Substitutions in a nanobody designed against a helix-turn-helix protein

The target was a DNA-binding helix-turn-helix protein, possibly a single domain of it. Its site combined helical surface with loops that exposed backbone groups for hydrogen bonding. All structures and effects on binding described here were computed, not measured.

Target sequence: MDNVKFSLAAARVNAGYTQAEVAKMLHKTPQTIVNWENGRSPIDTANFVFLCELYKVPQSFIFVPSKST

Starting nanobody (VHH) sequence: QVQLQESGGGLVQAGDSLRLSCAASGRTSSYFSMGWFRQAPGKEREFVAGINATGRITHYADFVKGRFTISRDNVKNTVYLQMNSLKPEDTAVYYCAAKYFILEIGNPNGLQYWGQGTQVTVSS

Co-folded model of the target and the binder:
């Protein structure tokens, strides 16, 4: 387990949320969640931290597909 | 550093109910999916029920048929198995198990932590 990272989408599905549910909680569109998960848009640190807490997954377990700076 | 302690087993009559508890120590409420397995004498350990870390996803073995309910209290770091309409066939040692992701909770291979078990005996 400690050598395996999960996609943002896998973490969401494992936590039991749809993209639409997550979008509603963040006051975003479902397309925003889709774009974060497929790497079309970078996810900011604040939203990433929020999602990891929501999904109950350590941040270190998640591989984010887009580069971050 | 997860330790699991089951409780709530005992001797009951067919048709009775029991509630098993599995208390987890450490920071298990934030990250672990948890589940219950059972092993009757002379049989292989079999999956009973599982619940993910958020509590939003549950899975049950087919033999449960709505008689058992898994739930969790993340403030107490405890997972419960409410067992109703117990049958003599439910007699077994019940084990609590924990793993980071629910996807593998029904597979005893790859499970990360196990409790020591609690005996449930159902007489007819």
């Amino acid at each position: 387990m400690d050598n395996v990272k999960f996609s943002l989408a896998a973490a969401r599905v494992n936590a039991g949320y749809t993209q639409a549910e997550v979008a509603k909680m963040l006051h975003k569109t479902p397309q925003t969640i889709v774009n974060w998960e497929n790497g079309r848009s970078p996810i900011d640190t604040a939203n990433f931290v929020f999602l990891c807490e929501l999904y109950k997954v350590p941040q270190s377990f998640i591989f984010v597909p887009s580069k971050s700076t | 550093q997860v330790q699991l302690q089951e409780s709530g087993g005992g001797l009951v009559q067919a048709g009775d109910s029991l509630r098993l508890s599995c208390a987890a120590s450490g920071r298990t409420s934030s990250y672990f999916s948890m589940g219950w397995f059972r092993q009757a004498p002379g049989k292989e350990r079999e999956f009973v029920a599982g619940i993910n870390a958020t509590g939003r996803i549950t899975h049950y073995a087919d033999f449960v048929k709505g008689r058992f309910t898994i739930s969790r209290d993340n403030v107490k770091n405890t997972v419960y198995l409410q067992m109703n309409s117990l049958k003599p066939e439910d007699t077994a040692v019940y084990y609590c198990a924990a793993k980071y992701f629910i996807l593998e909770i029904g597979n005893p291979n790859g499970l990360q932590y196990w409790g020591q078990g609690t005996q449930v005996t159902v007489s007819s």

Numbering ran sequentially along each chain and followed no antibody scheme. Of the binder's recognition loops, CDR1 initially lay against target Lys56 to Pro58, CDR2 mainly followed target Asn14 to Tyr17, and CDR3 reached target Phe6, Asn14, Val57 and Phe61. Each step was made on the best design so far, called the working design.

The first step changed binder Arg56 to Gln in CDR2. The arginine hydrogen-bonded to the backbone of target Gly16, rested against Gly16 and Tyr17, and formed a salt bridge with Glu21. If this substitution were made, the prediction indicated, binding would probably be compromised. No reliable pose emerged, and arginine was retained. Shorter and uncharged, glutamine could not have preserved the salt bridge, a likely reason for the loss.

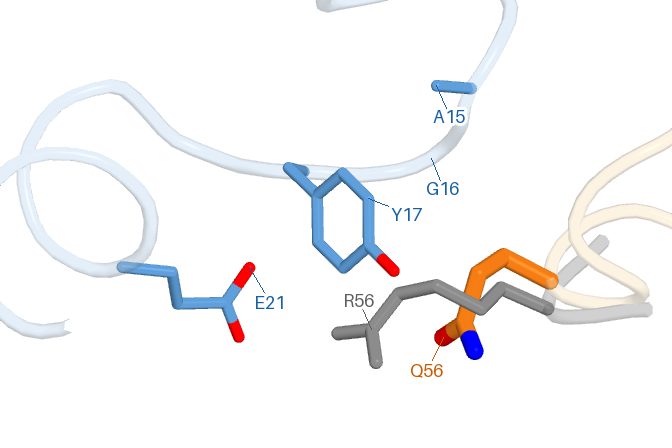
Binder Arg56 to Gln near target Gly16, Tyr17 and Glu21, with the old side chain gray, the new one orange and target residues blue. In every panel, a dashed line is a polar contact in that particular model; a bond that most other predictions lack is treated as absent in the text.

The next step combined binder Tyr31 to Ser in CDR1 with Tyr100 to Leu in CDR3. Tyr31 lay against target Lys56, Val57 and Pro58, and Tyr100 against target Phe61. Compared with the working design, the pair produced tighter predicted binding, and both were carried forward. Ser31 hydrogen-bonded to the backbone of target Lys56, while Leu100 contacted target Val4, Phe6 and Phe61 and bonded through its own backbone to Asn14. Binder Arg27 gained a salt bridge with target Asp2, and binder Thr28 and Gln112 reached target Phe61 and Met1, respectively. Smaller side chains may have let the loops settle closer, although this step did not separate their contributions.

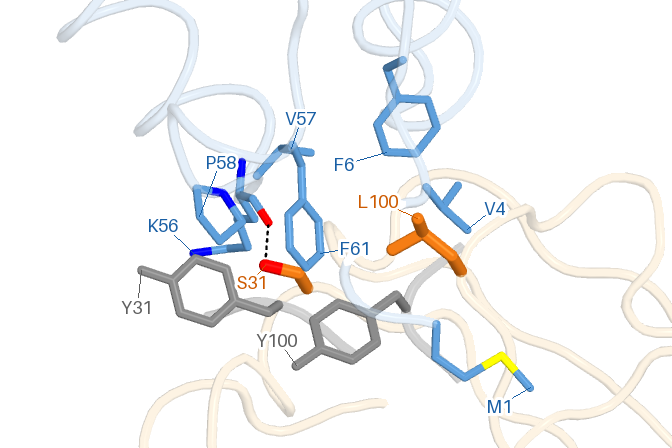
Binder Tyr31 to Ser and Tyr100 to Leu, with target Val4, Phe6, Lys56 and Phe61.

Binder Ser33 to Arg altered a CDR1 residue that only grazed target Asn14. Set against the working design, the variant was a weaker binder in the model and was dropped. Arginine made no more of Asn14, and the contacts of binder Arg27, Thr28 and Leu100 with target Asp2, Phe61 and Val4, respectively, were lost. Its bulk may have shifted the neighboring loops.

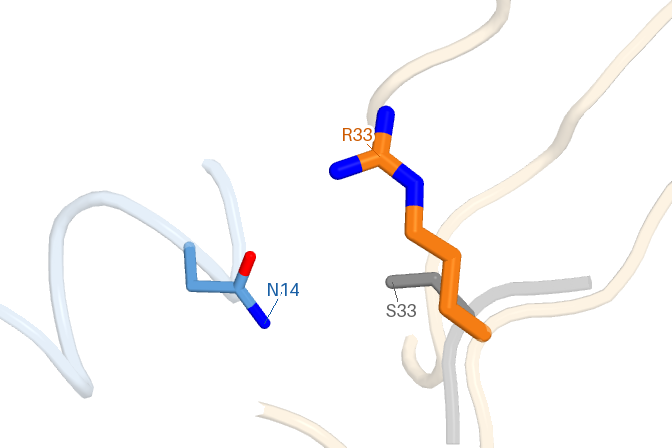
Binder Ser33 to Arg beside target Asn14.

Binder Ser33 to Lys replaced the same serine at the edge of target Asn14. With lysine in place, the binder was expected to bind far worse, and serine stayed. The complex could not be modelled with confidence. Together with the arginine result, this suggested that a long, positively charged side chain fitted poorly here.

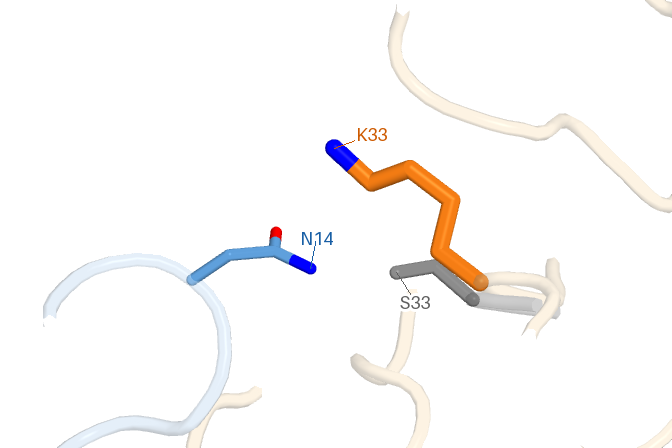
Binder Ser33 to Lys beside target Asn14.

Binder Ser31 to Glu changed the residue bonded to the backbone of target Lys56. Were it adopted, binding would probably be severely compromised, according to the calculation. No dependable pose was found, and the substitution was discarded. Although a nearby lysine might seem to invite an acid, the serine's partner had been the backbone, which probably suited a short hydrogen-bond donor.

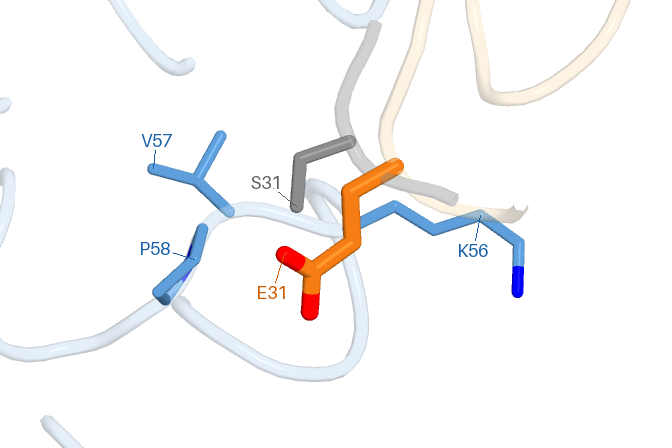
Binder Ser31 to Glu near target Lys56, Val57 and Pro58.

Binder Ser30 to Thr in CDR1 was paired with Thr54 to Ile in CDR2. Ser30 brushed target Lys56, whereas Thr54 hydrogen-bonded to the backbone of target Ala15 and nestled among Ala15, Tyr55 and Lys56. Relative to the working design, the pair produced much looser computed binding and was rejected. The binder's placement became uncertain. Loss of the Thr54 hydroxyl was a plausible cause, but neither substitution was tested alone.

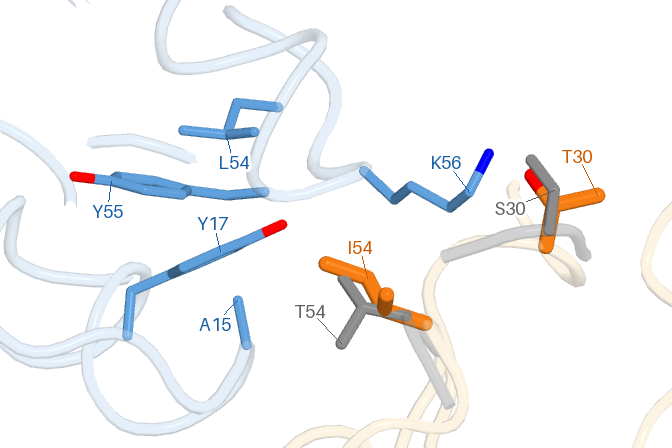
Binder Ser30 to Thr and Thr54 to Ile, with target Ala15, Tyr55 and Lys56.

In CDR3, binder Phe101 to Leu was combined with Gln112 to Leu. Phe101 contacted target Val4 and Phe6, and Gln112 contacted target Met1. This variant was predicted to be a weaker binder than the working design and was set aside. It gave no trustworthy pose, so the cost could have come from losing the aromatic ring, the polar glutamine or both.

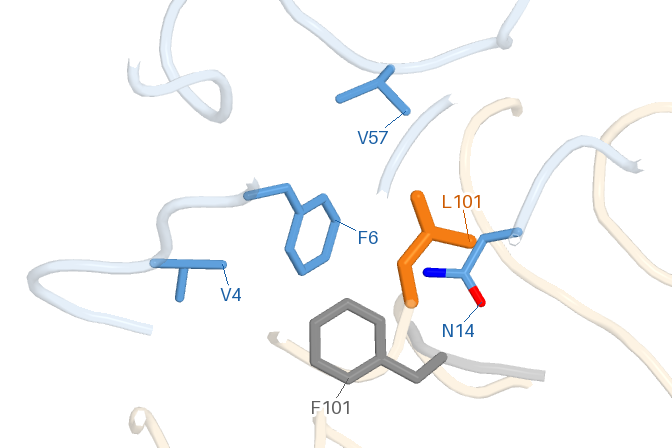
Binder Phe101 to Leu near target Val4, Phe6, Asn14 and Val57.

Binder Leu111 to Gln involved a CDR3 residue with no persistent target contact. With glutamine in place, the modelled binder plausibly bound better, and it became the working design. Glutamine did not engage the target either, so the contacts left the gain unexplained.

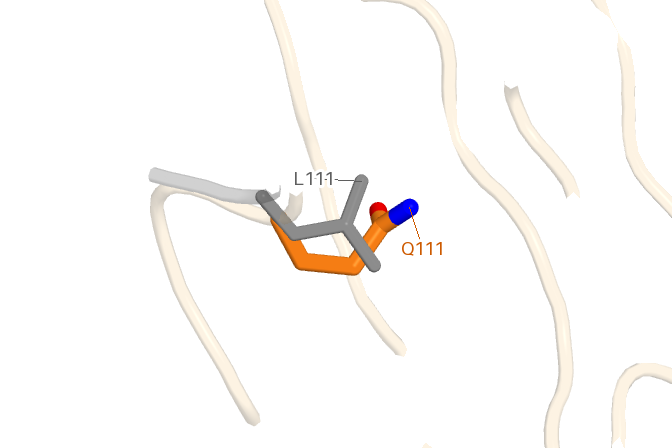
Binder Leu111 to Gln, with no target residue close enough to draw.

Binder Gly106 to Arg changed another CDR3 residue lacking a stable partner on the target. If it were made, the model indicated, binding would probably improve, and it was carried forward. Arginine also formed no lasting contact. Replacing a flexible glycine can restrict a loop's shape, but that explanation remained conjecture.

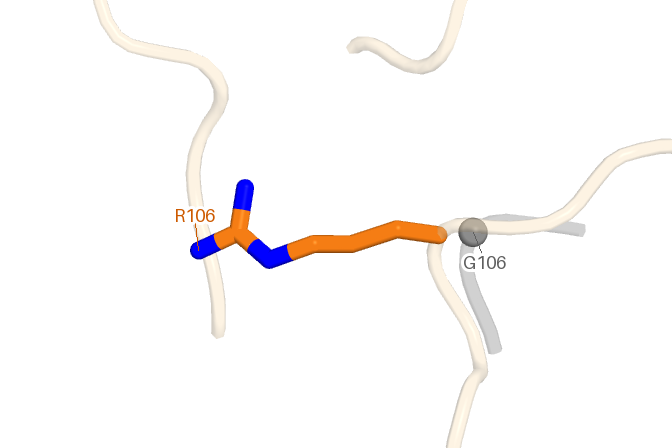
Binder Gly106 to Arg, with no target residue within drawing range.

Binder Leu103 to Ala shortened a CDR3 side chain that lightly touched target Asn14. Compared with the working design, it produced about equivalent predicted binding, and leucine was kept. Alanine had no regular target contact, and binder Asn74 lost a contact with target Lys56. Neither interaction appeared to matter much.

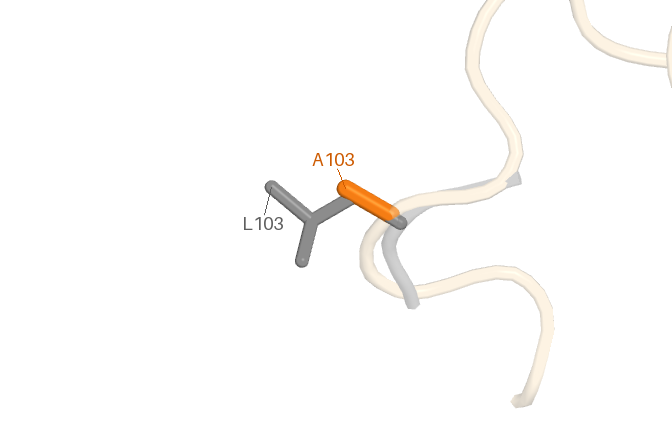
Binder Leu103 to Ala, with no target residue near enough to show.

Binder Lys99 to Ala removed a CDR3 charge that had no consistent contact with the target. The variant was computed to be a stronger binder than the working design and replaced it. Alanine itself stayed out of contact, but binder Leu100 and Phe101 now reached target Lys5, and the Leu100 backbone bond to target Asn14, seen earlier, was regained. Removing the long, charged side chain may have helped its neighbors settle against the target.

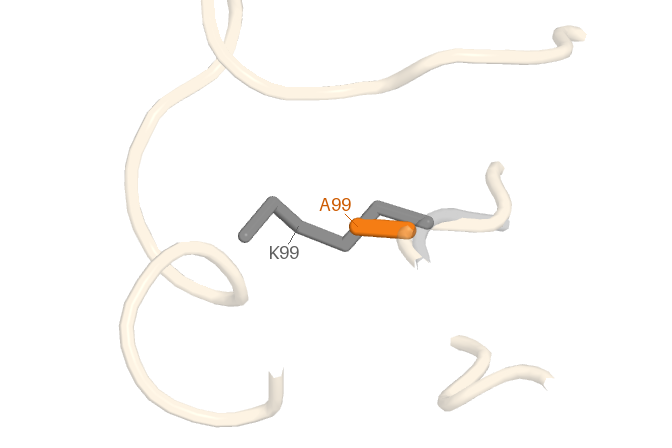
Binder Lys99 to Ala, with no target residue close enough to draw.

Binder Ser31 to Tyr restored the starting residue in place of the serine bonded to the backbone of target Lys56. With tyrosine back, the binder was expected to bind far worse, and serine remained. The ring again lay against target Lys56, Val57 and Pro58, but binder Thr28 lost target Phe61, and binder Leu100 and Phe101 lost target Lys5. This reversal isolated the value of Ser31 and suggested that bulk here held other parts of the interface apart.

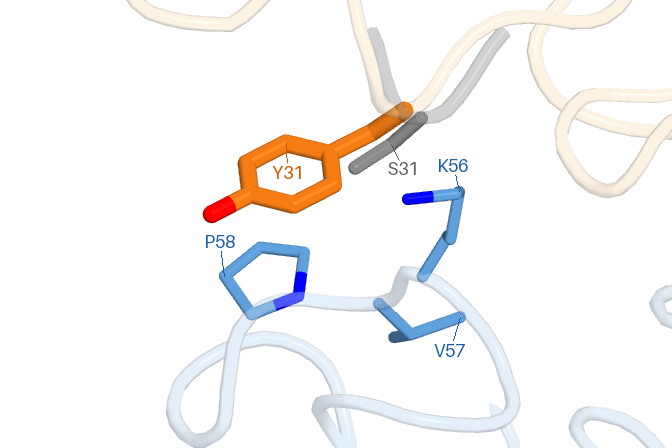
Binder Ser31 to Tyr near target Lys56, Val57 and Pro58.

Binder Asn52 to Asp altered a CDR2 residue hydrogen-bonded to the backbone of target Asn14 and Ala15. Had it been kept, predicted binding would have been greatly compromised. No convincing pose was obtained. Aspartate has nearly the same shape but lacks the amide donor, and probably presented a negative charge to backbone carbonyls.

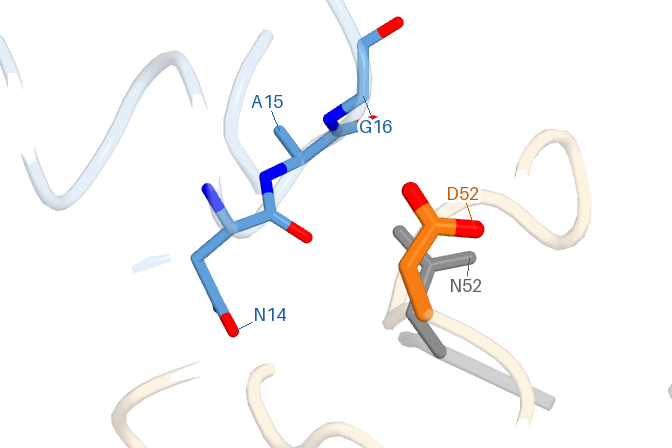
Binder Asn52 to Asp near target Asn14, Ala15 and Gly16.

Binder Phe101 to Tyr added a hydroxyl to the ring resting on target Lys5 and Phe6. It produced modelled binding about equivalent to that of the working design and was not adopted. Tyrosine kept the Phe6 contact and traded packing against Lys5 for a hydrogen bond to its backbone, apparently an even exchange.

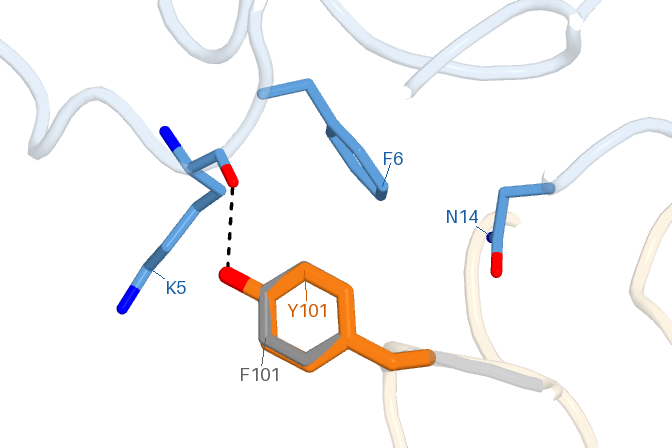
Binder Phe101 to Tyr near target Lys5, Phe6 and Asn14.

Binder Phe101 to Met placed a flexible chain where the ring had met target Lys5 and Phe6. Set against the working design, the variant was a roughly equivalent binder by prediction, so phenylalanine stayed. Methionine retained only Phe6, suggesting that hydrophobic contact there mattered more than aromaticity.

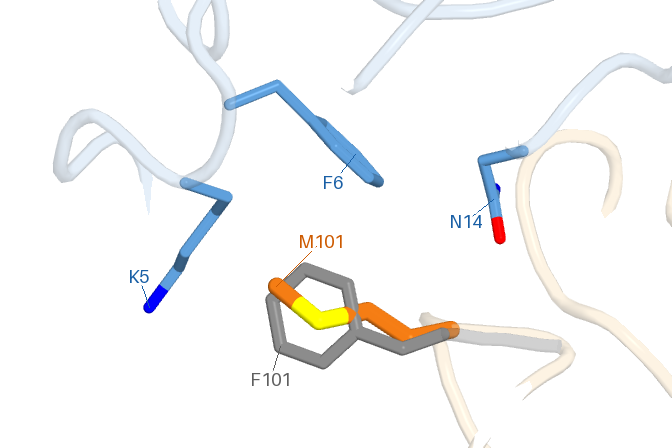
Binder Phe101 to Met near target Lys5, Phe6 and Asn14.

Binder Ile102 to Phe enlarged a CDR3 residue that leaned on target Asn14 and hydrogen-bonded to it through the binder backbone. With phenylalanine in place, the modelled binder plausibly bound about the same, and isoleucine was retained. The packing disappeared but the hydrogen bond survived, implying that the backbone supplied the more important interaction.

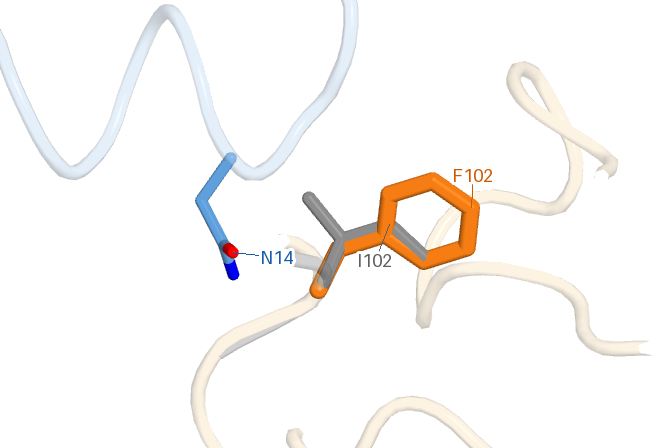
Binder Ile102 to Phe beside target Asn14.

Binder Ile102 to Val trimmed the same partner of target Asn14. If it were made, computed binding would be essentially untouched, and the working design stood. Valine, also branched and hydrophobic, preserved both the packing and the backbone bond, consistent with a tolerant position.

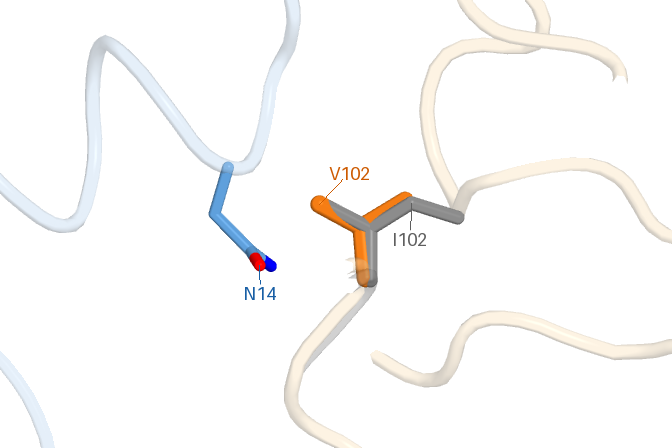
Binder Ile102 to Val beside target Asn14.

Binder Ser31 to Tyr was then combined with Phe101 to Asp. Ser31 bonded to the backbone of target Lys56, and Phe101 contacted target Lys5 and Phe6. Compared with the working design, the pair produced far looser predicted binding and was discarded. Tyrosine returned to target Lys56 through Pro58, while aspartate merely skimmed target Asn14. Binder Thr28, Thr54 and Leu100 lost target Phe61, Tyr55 and Lys5, respectively. Because tyrosine alone had been very costly, the aspartate's share could not be judged.

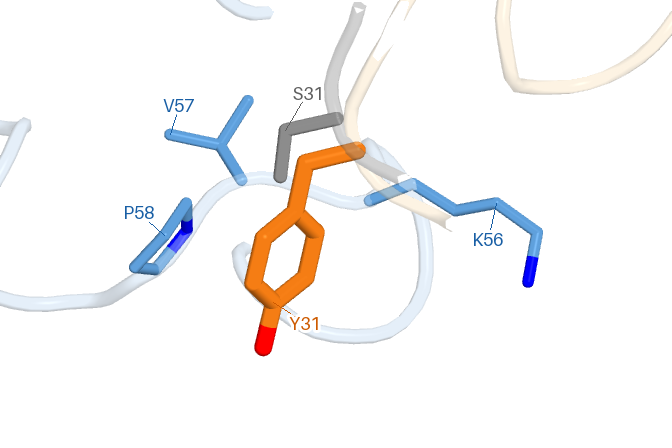
Binder Ser31 to Tyr from the paired substitution, near target Lys56, Val57 and Pro58.

Binder Thr54 to Tyr was paired with Arg56 to Leu. Thr54 sat among target Ala15, Tyr55 and Lys56, Arg56 engaged target Gly16, Tyr17 and Glu21, and both hydrogen-bonded to the target backbone. The variant was predicted to be a much weaker binder than the working design and was dropped. It could not be placed reliably. Crowding by tyrosine and loss of the arginine's polar interactions were both possible causes.

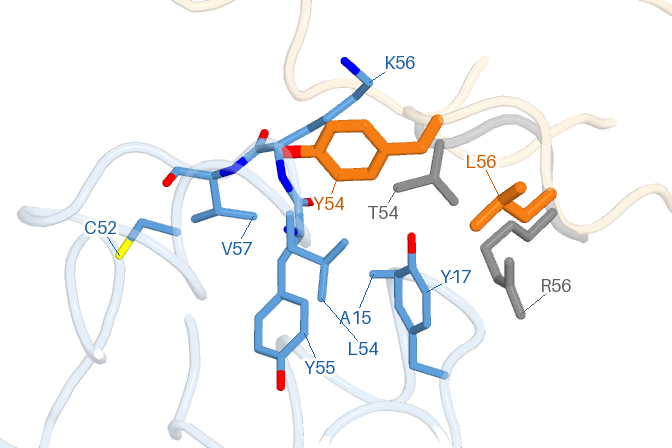
Binder Thr54 to Tyr and Arg56 to Leu, laid onto the earlier design's pose, with target Ala15, Tyr17, Tyr55 and Lys56.

The best design overall carried Tyr31 to Ser, Lys99 to Ala, Tyr100 to Leu, Gly106 to Arg and Leu111 to Gln. It was predicted to bind far better than the starting nanobody, and its interface was modelled with confidence.

Final sequence: QVQLQESGGGLVQAGDSLRLSCAASGRTSSSFSMGWFRQAPGKEREFVAGINATGRITHYADFVKGRFTISRDNVKNTVYLQMNSLKPEDTAVYYCAAALFILEIRNPNGQQYWGQGTQVTVSS

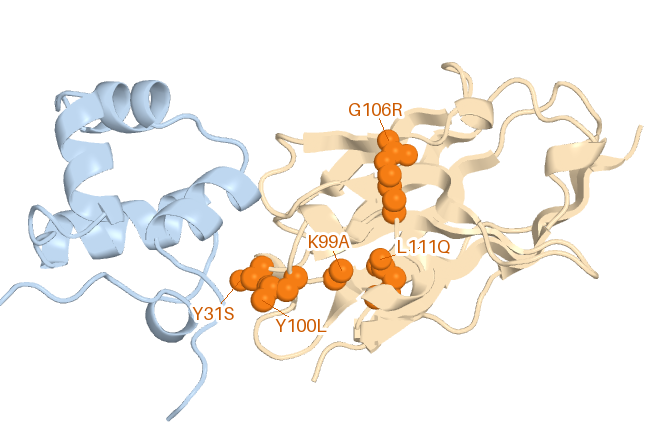
The final complex, with the target pale blue, the binder pale orange and side chains differing from the start as orange spheres.

The predictions favored a binder that offered hydrogen bonds to the target's backbone and hydrophobic side chains to its phenylalanines. In CDR2, this meant the Asn52 amide, the Thr54 hydroxyl and Arg56 along target Asn14 to Gly16, with the arginine also pairing with target Glu21. In CDR1, it meant a small, neutral Ser31 at the backbone of target Lys56, with binder Thr28 against target Phe61. In CDR3, Leu100 covered target Phe6 and Phe61, position 101 accepted Phe, Tyr or Met against target Phe6, and position 102 accepted Ile, Val or Phe while its backbone held target Asn14. Binder Ala99, Arg106 and Gln111 were favored despite lacking steady contacts. The predictions argued against bulky or acidic residues at binder position 31, long basic residues at 33, an acid at 52, and replacements that removed the polar interactions of Arg56 or, on evidence from paired substitutions only, Thr54.